The site on this target, a Gene 25-like lysozyme from Eubacteriales, mixes greasy and aromatic side chains with several carboxylates, spread over a strand, its neighbouring loops and a helix. A nanobody docking here must cover the nonpolar surface while accommodating negative charges that are costly to strip of water. All structures and binding effects here, however plausible, are computed predictions rather than measurements.

Target sequence: MSLLGSDLSGEVNLRGDFGCITGLANLEAAIKRRLATPKGALFSHPEYGNPAWELIGENIDEVWVGRVCAALQECLEQEPRIRAIKITPYLYEGERLIRFNIAYQVISEQTAANLVWEVPLSGLS

Starting nanobody: QVQLVESGGGLVQVGGSLRLSCVVSGSLFRFMPVGWYRQAPGKRREMVADIDPDEDTNYAGSVKGRFTISRDNAKKTSYLQMNNVKPEDTGVYYCRLGDSDKYWGQGTQVTVSS

Predicted structure:
């Protein structure tokens, strides 16, 4: 069974490269969907999703940042196709947001990837 | 409230070394980038070095290989190690917290003499 699908990204490389690109895009989409889904939102799958959503609205301080990092780690650890997950928070006062950089390795491709999960600072006290 | 205090400036001979410190009051220091800037008389303030929370660094070309920026999150402090200093390194050195112009220190004078 292939972990990769297919998609046209242009006709620059071999067909295998297109399939590899499509499969990575499908994995990224699945990870984004998991991150976007609050844990417990799926009744039949109460363990699925991102527990960080329950922390939105609380006061943003160093403890809160640590709890969000732990929640994001828990969410991503449920994805068997990735490893070496590292969550690094960045506070961008000028942009009025805190950005959590999510770095990981894709096991089947032995490649590094990253996503971001952002929280507006409108509630920063 | 966030406050930044630079220290460690002074007189140093050409070819010498000096370490500047920037102590930051604020609970979110470890998640924010820190930058060092300098201003010589009659010149505009220019970037010298910066370091992000991941400890990725950037340097102005004029100081690359001679200066090293670092941070200690436990002490909420950034350091600028200045080695092999040159007369053109003379100026007031400022630290900045964050990615905007909101949080600056008051500066520390560095004077390089022959």
């Amino acid at each position: 069974m292939s972990l990769l699908g297919s998609d046209l990204s242009g006709e620059v490389n071999l067909r295998g490269d297109f399939g590899c690109i499509t499969g990575l895009a499908n994995l990224e989409a699945a990870i984004k969907r998991r991150l976007a889904t609050p844990k417990g939102a799926l009744f039949s799958h109460p363990e699925y999703g991102n527990p960080a959503w329950e922390l939105i609205g609380e006061n943003i301080d160093e403890v809160w940042v640590g709890r969000v990092c732990a929640a994001l780690q828990e969410c991503l650890e449920q994805e068997p196709r990735i490893r070496a997950i590292k969550i690094t928070p960045y506070l961008y006062e000028g942009e009025r947001l805190i950005r959590f950089n999510i770095a990981y390795q894709v096991i089947s491709e032995q490649t590094a990837a990253n996503l971001v999960w952002e929280v507006p600072l409108s509630g920063l006290s | 409230q966030v406050q930044l205090v630079e220290s460690g400036g002074g007189l140093v001979q050409v070819g010498g070394s000096l370490r500047l410190s920037c102590v930051v009051s604020g609970s979110l220091f470890r998640f924010m980038p820190v930058g060092w800037y300098r201003q010589a008389p009659g010149k505009r303030r220019e970037m010298v070095a910066d370091i992000d929370p991941d400890e990725d660094t950037n340097y102005a070309g004029s100081v690359k290989g001679r200066f090293t920026i670092s941070r200690d999150n436990a002490k909420k402090t950034s350091y600028l190690q200045m080695n092999n200093v040159k007369p053109e390194d003379t100026g007031v050195y400022y630290c900045r917290l964050g990615d905007s112009d909101k949080y600056w220190g008051q500066g520390t004078q560095v004077t390089v003499s022959s």

Numbering is sequential along each chain, with no antibody scheme. Each variant is compared with the working design, the best so far.

## Variant 1: position 30

With p.Arg30Gln in CDR1, predicted affinity holds. The binder's arginine packs against target Glu62 and forms a salt bridge with it, while glutamine offers a hydrogen bond instead. A neutral polar partner apparently serves about as well. Arg30 stays.

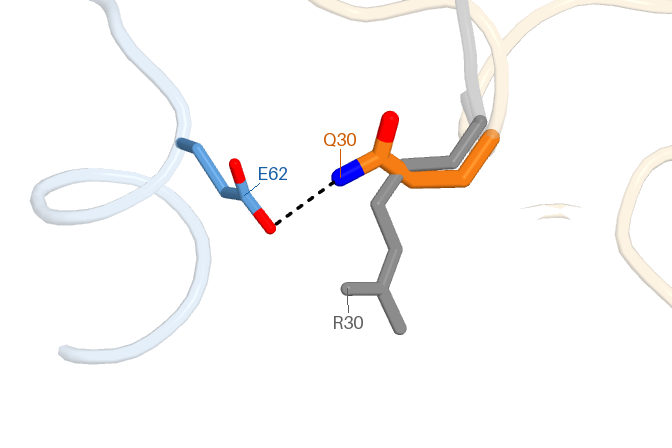
The p.Arg30Gln mutation beside target Glu62, with the old side chain gray, the new one orange and target residues blue. These views use one predicted model apiece and draw its polar contacts as dashes; a bond that most other predictions lack is treated as absent in the text.

## Variant 2: position 53

In silico, the p.Pro53Phe variant's affinity declines sharply. Pro53, in the binder's CDR2, rests against target Tyr90, and with phenylalanine no reliable binding arrangement emerges. The larger ring may not fit, or the loop may need proline's rigidity.

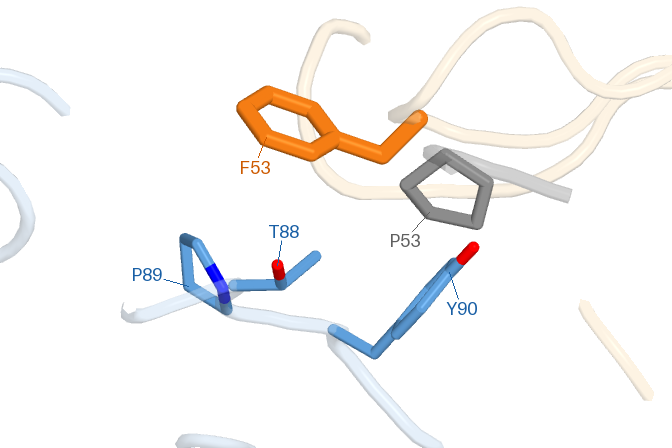
The p.Pro53Phe mutation with target Thr88, Pro89 and Tyr90.

## Variant 3: position 31

Flag on p.Phe31Tyr: probably no change in predicted affinity. In CDR1, Phe31 touches target Glu62, Val65 and Pro89 and hydrogen-bonds to Leu91, backbone to backbone. Tyrosine keeps all but the Glu62 contact, and binder Arg30 also stops packing there. The hydroxyl brings no evident benefit, so Phe31 stays.

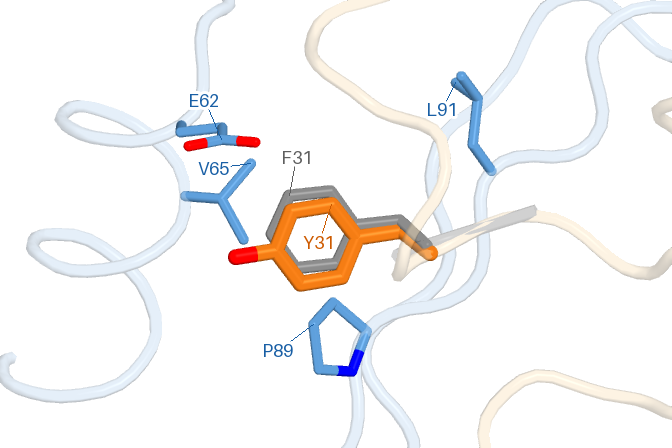
The p.Phe31Tyr mutation with target Glu62, Val65, Pro89 and Leu91.

## Variant 4: position 31

The p.Phe31Leu variant is predicted to bind about as well as the working design. Leucine keeps the backbone bond and the packing on target Val65 and Pro89, trading Glu62 for Tyr90, Leu91 and Ile98. Meanwhile, binder Arg30 lets go of target Glu62, and binder Asp99 of target Tyr92. Gains and losses may cancel, and an aromatic ring seems optional. Phe31 is retained.

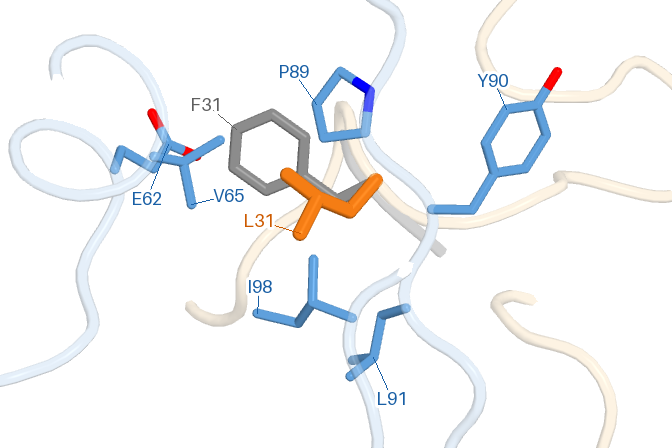
The p.Phe31Leu mutation with target Glu62, Val65, Pro89, Tyr90, Leu91 and Ile98.

## Variant 5: position 28

As a result of p.Leu28Tyr, predicted affinity decreases. Leu28, in CDR1, lies against target Asp61 and Leu91. The tyrosine variant cannot be placed on the target with confidence, so contacts do not reveal whether its size, shape or hydroxyl is responsible.

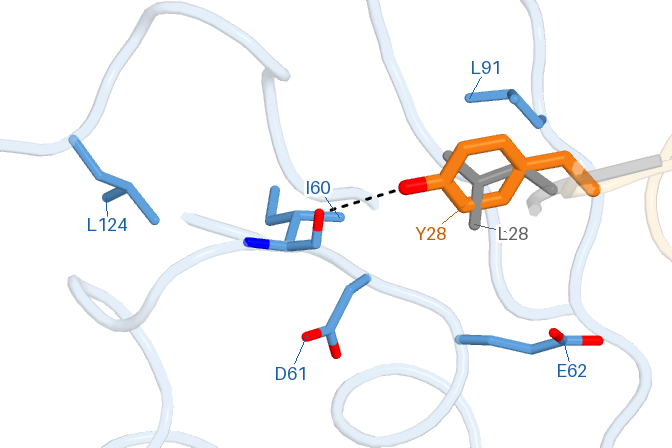
The p.Leu28Tyr mutation with target Ile60, Asp61, Glu62, Leu91 and Leu124.

## Variant 6: position 32

In silico, the p.Met32Tyr variant's affinity falls far below the working design's. The flexible CDR1 methionine packs against target Leu91 and Glu93, whereas tyrosine yields no dependable complex. A broad, rigid ring may be unable to follow the same path.

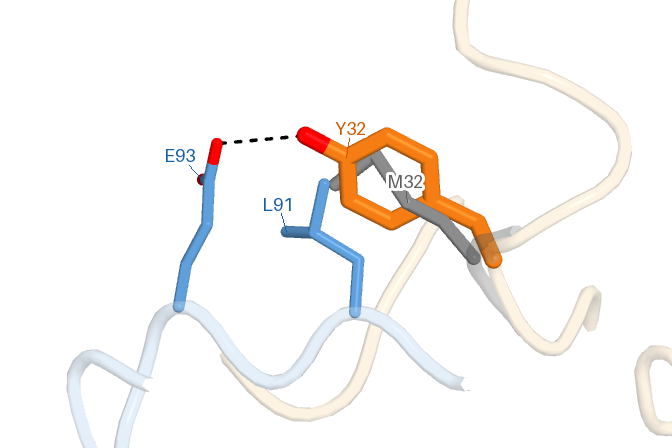
The p.Met32Tyr mutation with target Leu91 and Glu93.

## Variant 7: position 33

Flag on p.Pro33Ile: a predicted affinity gain. Pro33, in CDR1, only grazes target Leu91, and isoleucine makes no persistent target contact, so direct contacts do not explain the result. Replacing proline may let the neighbouring backbone settle more favorably. Ile33 enters the working design.

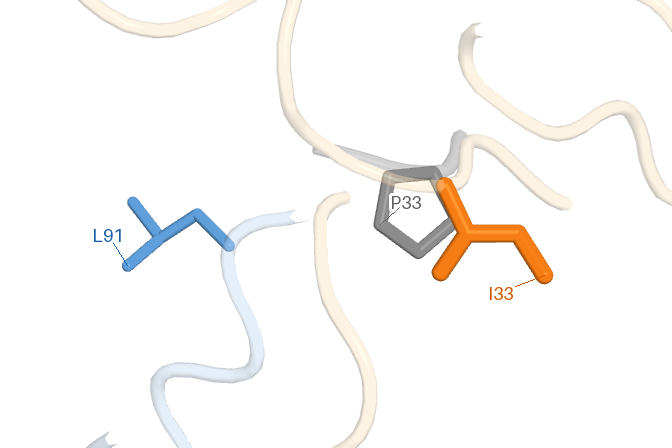
The p.Pro33Ile mutation with target Leu91.

## Variant 8: position 53

The p.Pro53Arg variant is predicted to bind much more weakly. Proline's packing on target Tyr90 gives way to an uncertain binding arrangement. Since both an aromatic and a charged replacement fare badly, proline's compactness or backbone constraint probably matters.

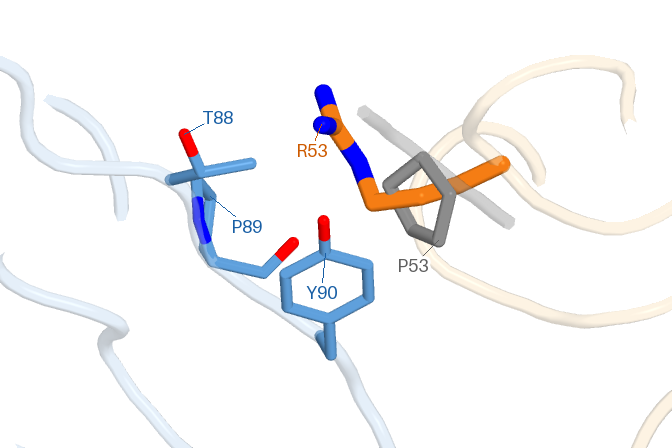
The p.Pro53Arg mutation with target Thr88, Pro89 and Tyr90.

## Variant 9: positions 27, 31 and 52

As a result of p.Ser27Asn, p.Phe31Leu and p.Asp52Ser together, predicted affinity decreases. In CDR1, Asn27 brushes target Glu62, where serine had no steady contact, and Leu31 keeps the backbone bond and the packing on target Val65 and Pro89 but leaves Glu62. In CDR2, Ser52 only skims target Tyr90, against which aspartate packed. Binder Asp54 also swaps a salt bridge with target Lys86 for a hydrogen bond to Tyr90. Leu31 alone was neutral earlier, which casts suspicion on the CDR2 changes, but no mutation can be singled out.

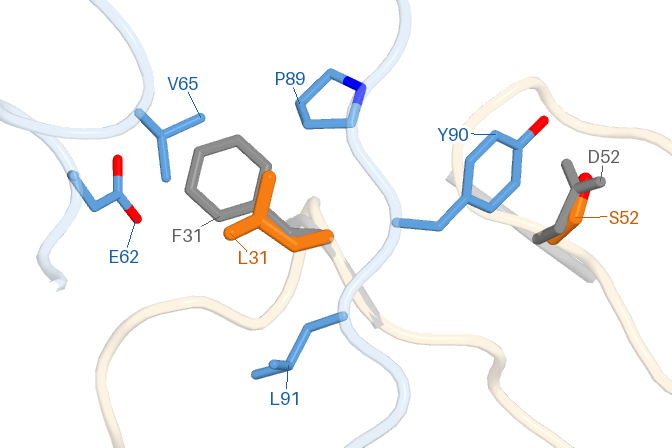
The p.Phe31Leu and p.Asp52Ser mutations with target Glu62, Val65, Pro89, Tyr90 and Leu91.

## Variant 10: position 99

In silico, the p.Asp99Phe variant's affinity drops steeply. Asp99, in CDR3, packs on target Tyr92 and hydrogen-bonds to the backbone of Glu93 and Gly94, despite the like charges of Glu93 and Glu95 nearby. Phenylalanine removes that repulsion but cannot make those side-chain bonds, and no convincing complex forms. The bonds seem worth their electrostatic cost.

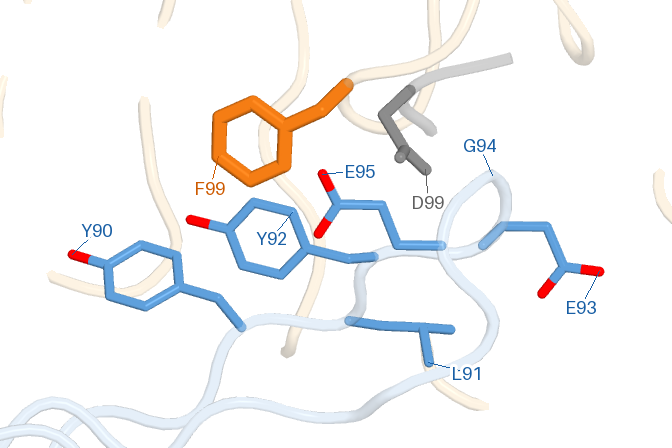
The p.Asp99Phe mutation with target Tyr90, Leu91, Tyr92, Glu93, Gly94 and Glu95.

## Variant 11: positions 31, 99 and 103

Flag on p.Phe31Val, p.Asp99His and p.Tyr103Thr: a large predicted affinity loss. These replace the binder side chains that cover target Val65 and Pro89, grip the Glu93–Gly94 backbone and lean on Glu93, respectively. Without a trustworthy model of the complex, the loss cannot be apportioned.

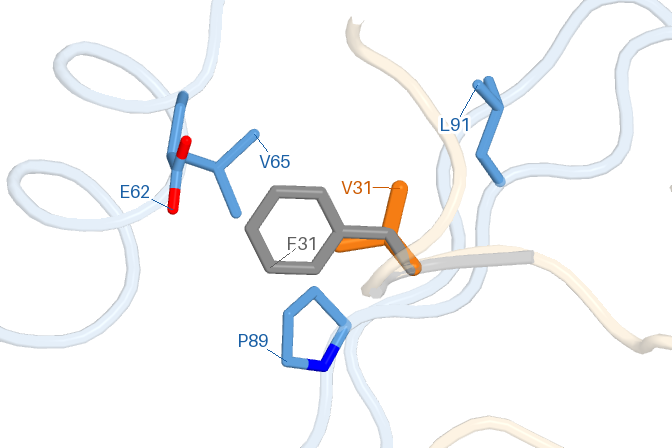
The p.Phe31Val mutation, laid onto the earlier design's pose, with target Glu62, Val65, Pro89 and Leu91.

## Variant 12: position 32

The p.Met32Lys variant is predicted to bind the target better. Lysine preserves methionine's packing on target Leu91 and turns the Glu93 contact into a salt bridge, although binder Tyr103 no longer packs on Glu93. Unlike tyrosine, it is slender and flexible, and its hydrocarbon stem and positive tip plausibly suit this greasy and acidic pair. Lys32 is carried forward.

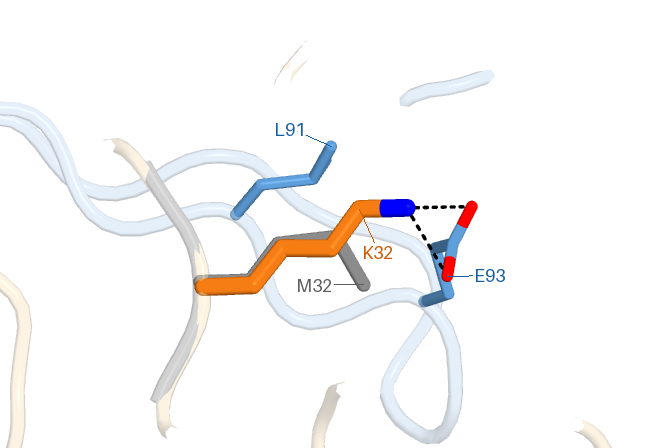
The p.Met32Lys mutation with target Leu91 and Glu93.

## Variant 13: position 55

With p.Glu55Asp, predicted affinity holds. Neither acid at this CDR2 position touches the target consistently, and the charge is unchanged, so there is presumably little to gain or lose. Glu55 stays.

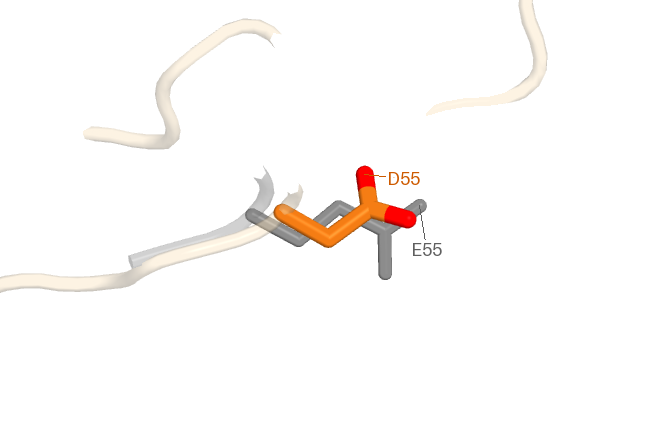
The p.Glu55Asp mutation, with no target residue close enough to be drawn.

## Variant 14: positions 28, 56 and 100

In silico, the variant combining p.Leu28Phe, p.Asp56Asn and p.Ser100Thr improves on the working design's affinity. Phe28 keeps leucine's current contacts with target Asp61, Glu62 and Leu91, adds Ile60, and gains a backbone hydrogen bond to Glu62. In CDR2, Asn56 sheds a negative charge and newly grazes target Tyr90. In CDR3, Thr100 brushes target Glu93 as well as Gly94. Binder Asp99 loses both a bond to the backbone of target Glu95 and its proximity to that residue's charge. Broader packing by Phe28 is an attractive explanation, but it is not tested alone. All three mutations are kept.

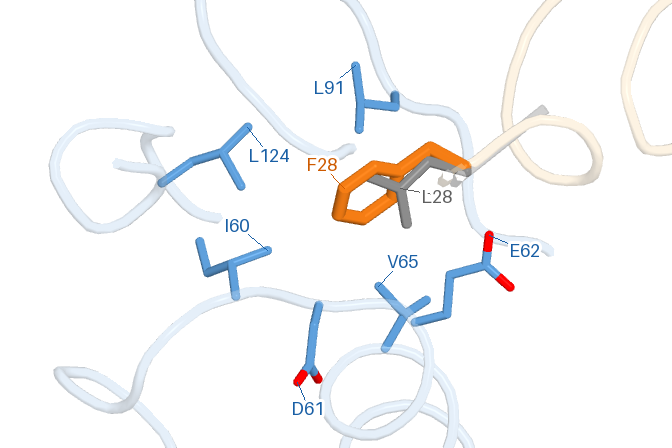
The p.Leu28Phe mutation with target Ile60, Asp61, Glu62, Val65, Leu91 and Leu124.

## Variant 15: position 103

Flag on p.Tyr103Arg: a predicted affinity loss. The CDR3 tyrosine now only skims target Glu93, whereas arginine forms a salt bridge with it. Binder Asp99 also regains its bond to the backbone of target Glu95, along with the nearby like charge. The contacts do not clearly explain the loss, though with binder Lys32 already paired to Glu93, another cation may add little.

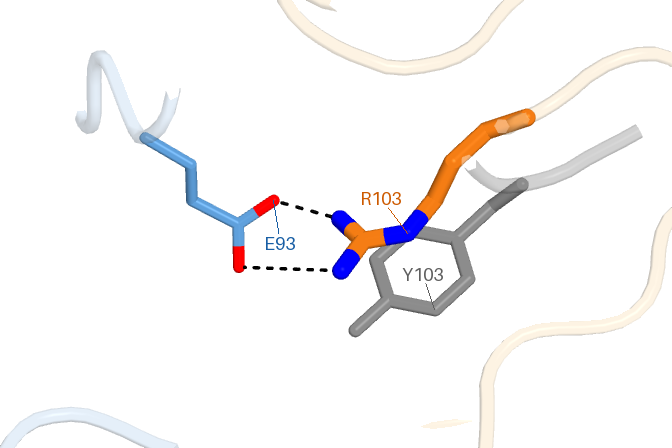
The p.Tyr103Arg mutation with target Glu93.

## Variant 16: positions 28, 52 and 100

The variant carrying p.Phe28Tyr, p.Asp52Phe and p.Thr100Ser is predicted to bind far more weakly. Tyr28 exchanges packing on target Ile60 for a hydrogen bond to its backbone. Phe52 packs on target Tyr90 as aspartate did, and Ser100 loses threonine's light touch on target Glu93. Binder Asp54 again trades target Lys86 for Tyr90, and binder Asp99 returns toward target Glu95. The outcome echoes the earlier variants with Tyr28 or a replaced Asp52, but the cause is not isolated.

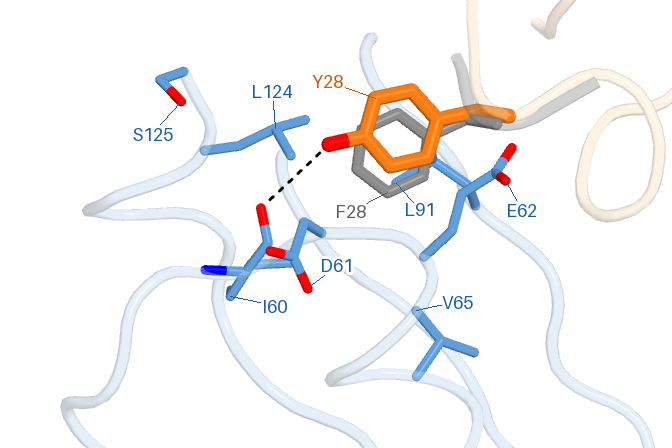
The p.Phe28Tyr mutation with target Ile60, Asp61, Glu62, Val65, Leu91, Leu124 and Ser125.

## Variant 17: position 99

As a result of p.Asp99Tyr, predicted affinity decreases sharply. Tyrosine packs on target Tyr90 and Tyr92 but gives up aspartate's bonds to the Glu93–Gly94 backbone. Binder Tyr103 gains a hydrogen bond to target Glu93, while binder Asp101 comes close to that same negative charge. As with phenylalanine, an aromatic ring seems a poor substitute for a small hydrogen-bond acceptor.

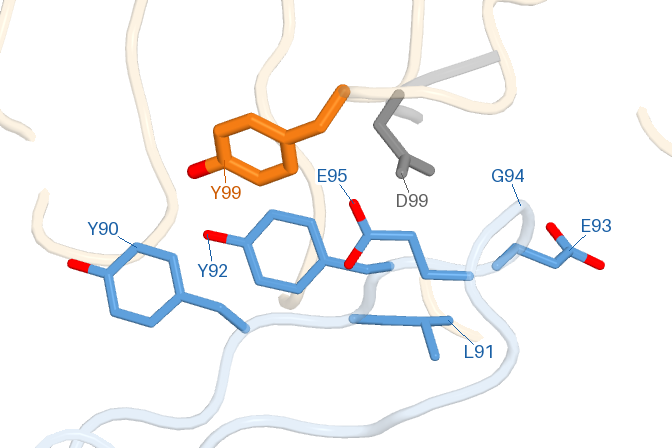
The p.Asp99Tyr mutation with target Tyr90, Leu91, Tyr92, Glu93, Gly94 and Glu95.

## The resulting design

The best design overall is variant 14, which carries p.Leu28Phe, p.Met32Lys, p.Pro33Ile, p.Asp56Asn and p.Ser100Thr. It is predicted to bind far better than the starting nanobody, with moderate confidence in the modelled interface.

Final sequence: QVQLVESGGGLVQVGGSLRLSCVVSGSFFRFKIVGWYRQAPGKRREMVADIDPDENTNYAGSVKGRFTISRDNAKKTSYLQMNNVKPEDTGVYYCRLGDTDKYWGQGTQVTVSS

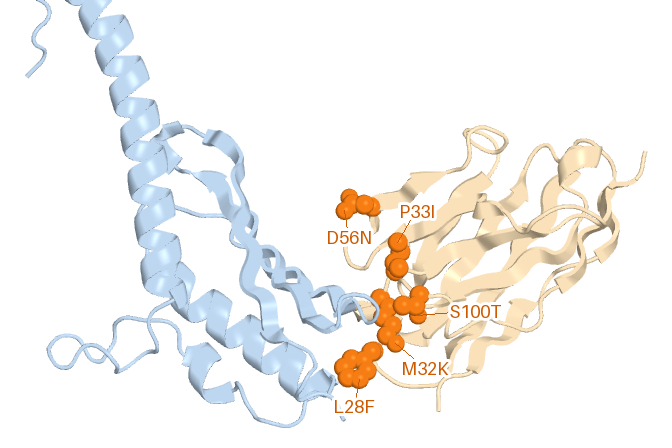
The final complex, with the target pale blue, the binder pale orange and the side chains that differ from the start as orange spheres.

## What this target wants

In CDR1, the predictions favor a hydrophobe at binder position 31, covering target Val65 and Pro89 while its backbone bonds to Leu91. Phenylalanine, tyrosine and leucine all serve. They favor lysine at 32 to span target Leu91 and Glu93, isoleucine over proline at 33, and either arginine or glutamine at 30 to meet target Glu62. Phenylalanine at 28, against target Ile60 through Glu62 and Leu91, is supported only as part of a combination.

In CDR2, they favor keeping Pro53 and, less certainly, Asp52 against target Tyr90, with binder Asp54 paired to target Lys86. In CDR3, they favor Asp99 bonded to the target's Glu93–Gly94 backbone, despite the surrounding acids.

They argue against tyrosine at binder positions 28 and 32, bulky replacements at 53, aromatics at 99 and arginine at 103. On this acidic surface, a positive charge appears to help only when well placed, and extra packing does not seem to repay lost hydrogen bonds to the target's backbone.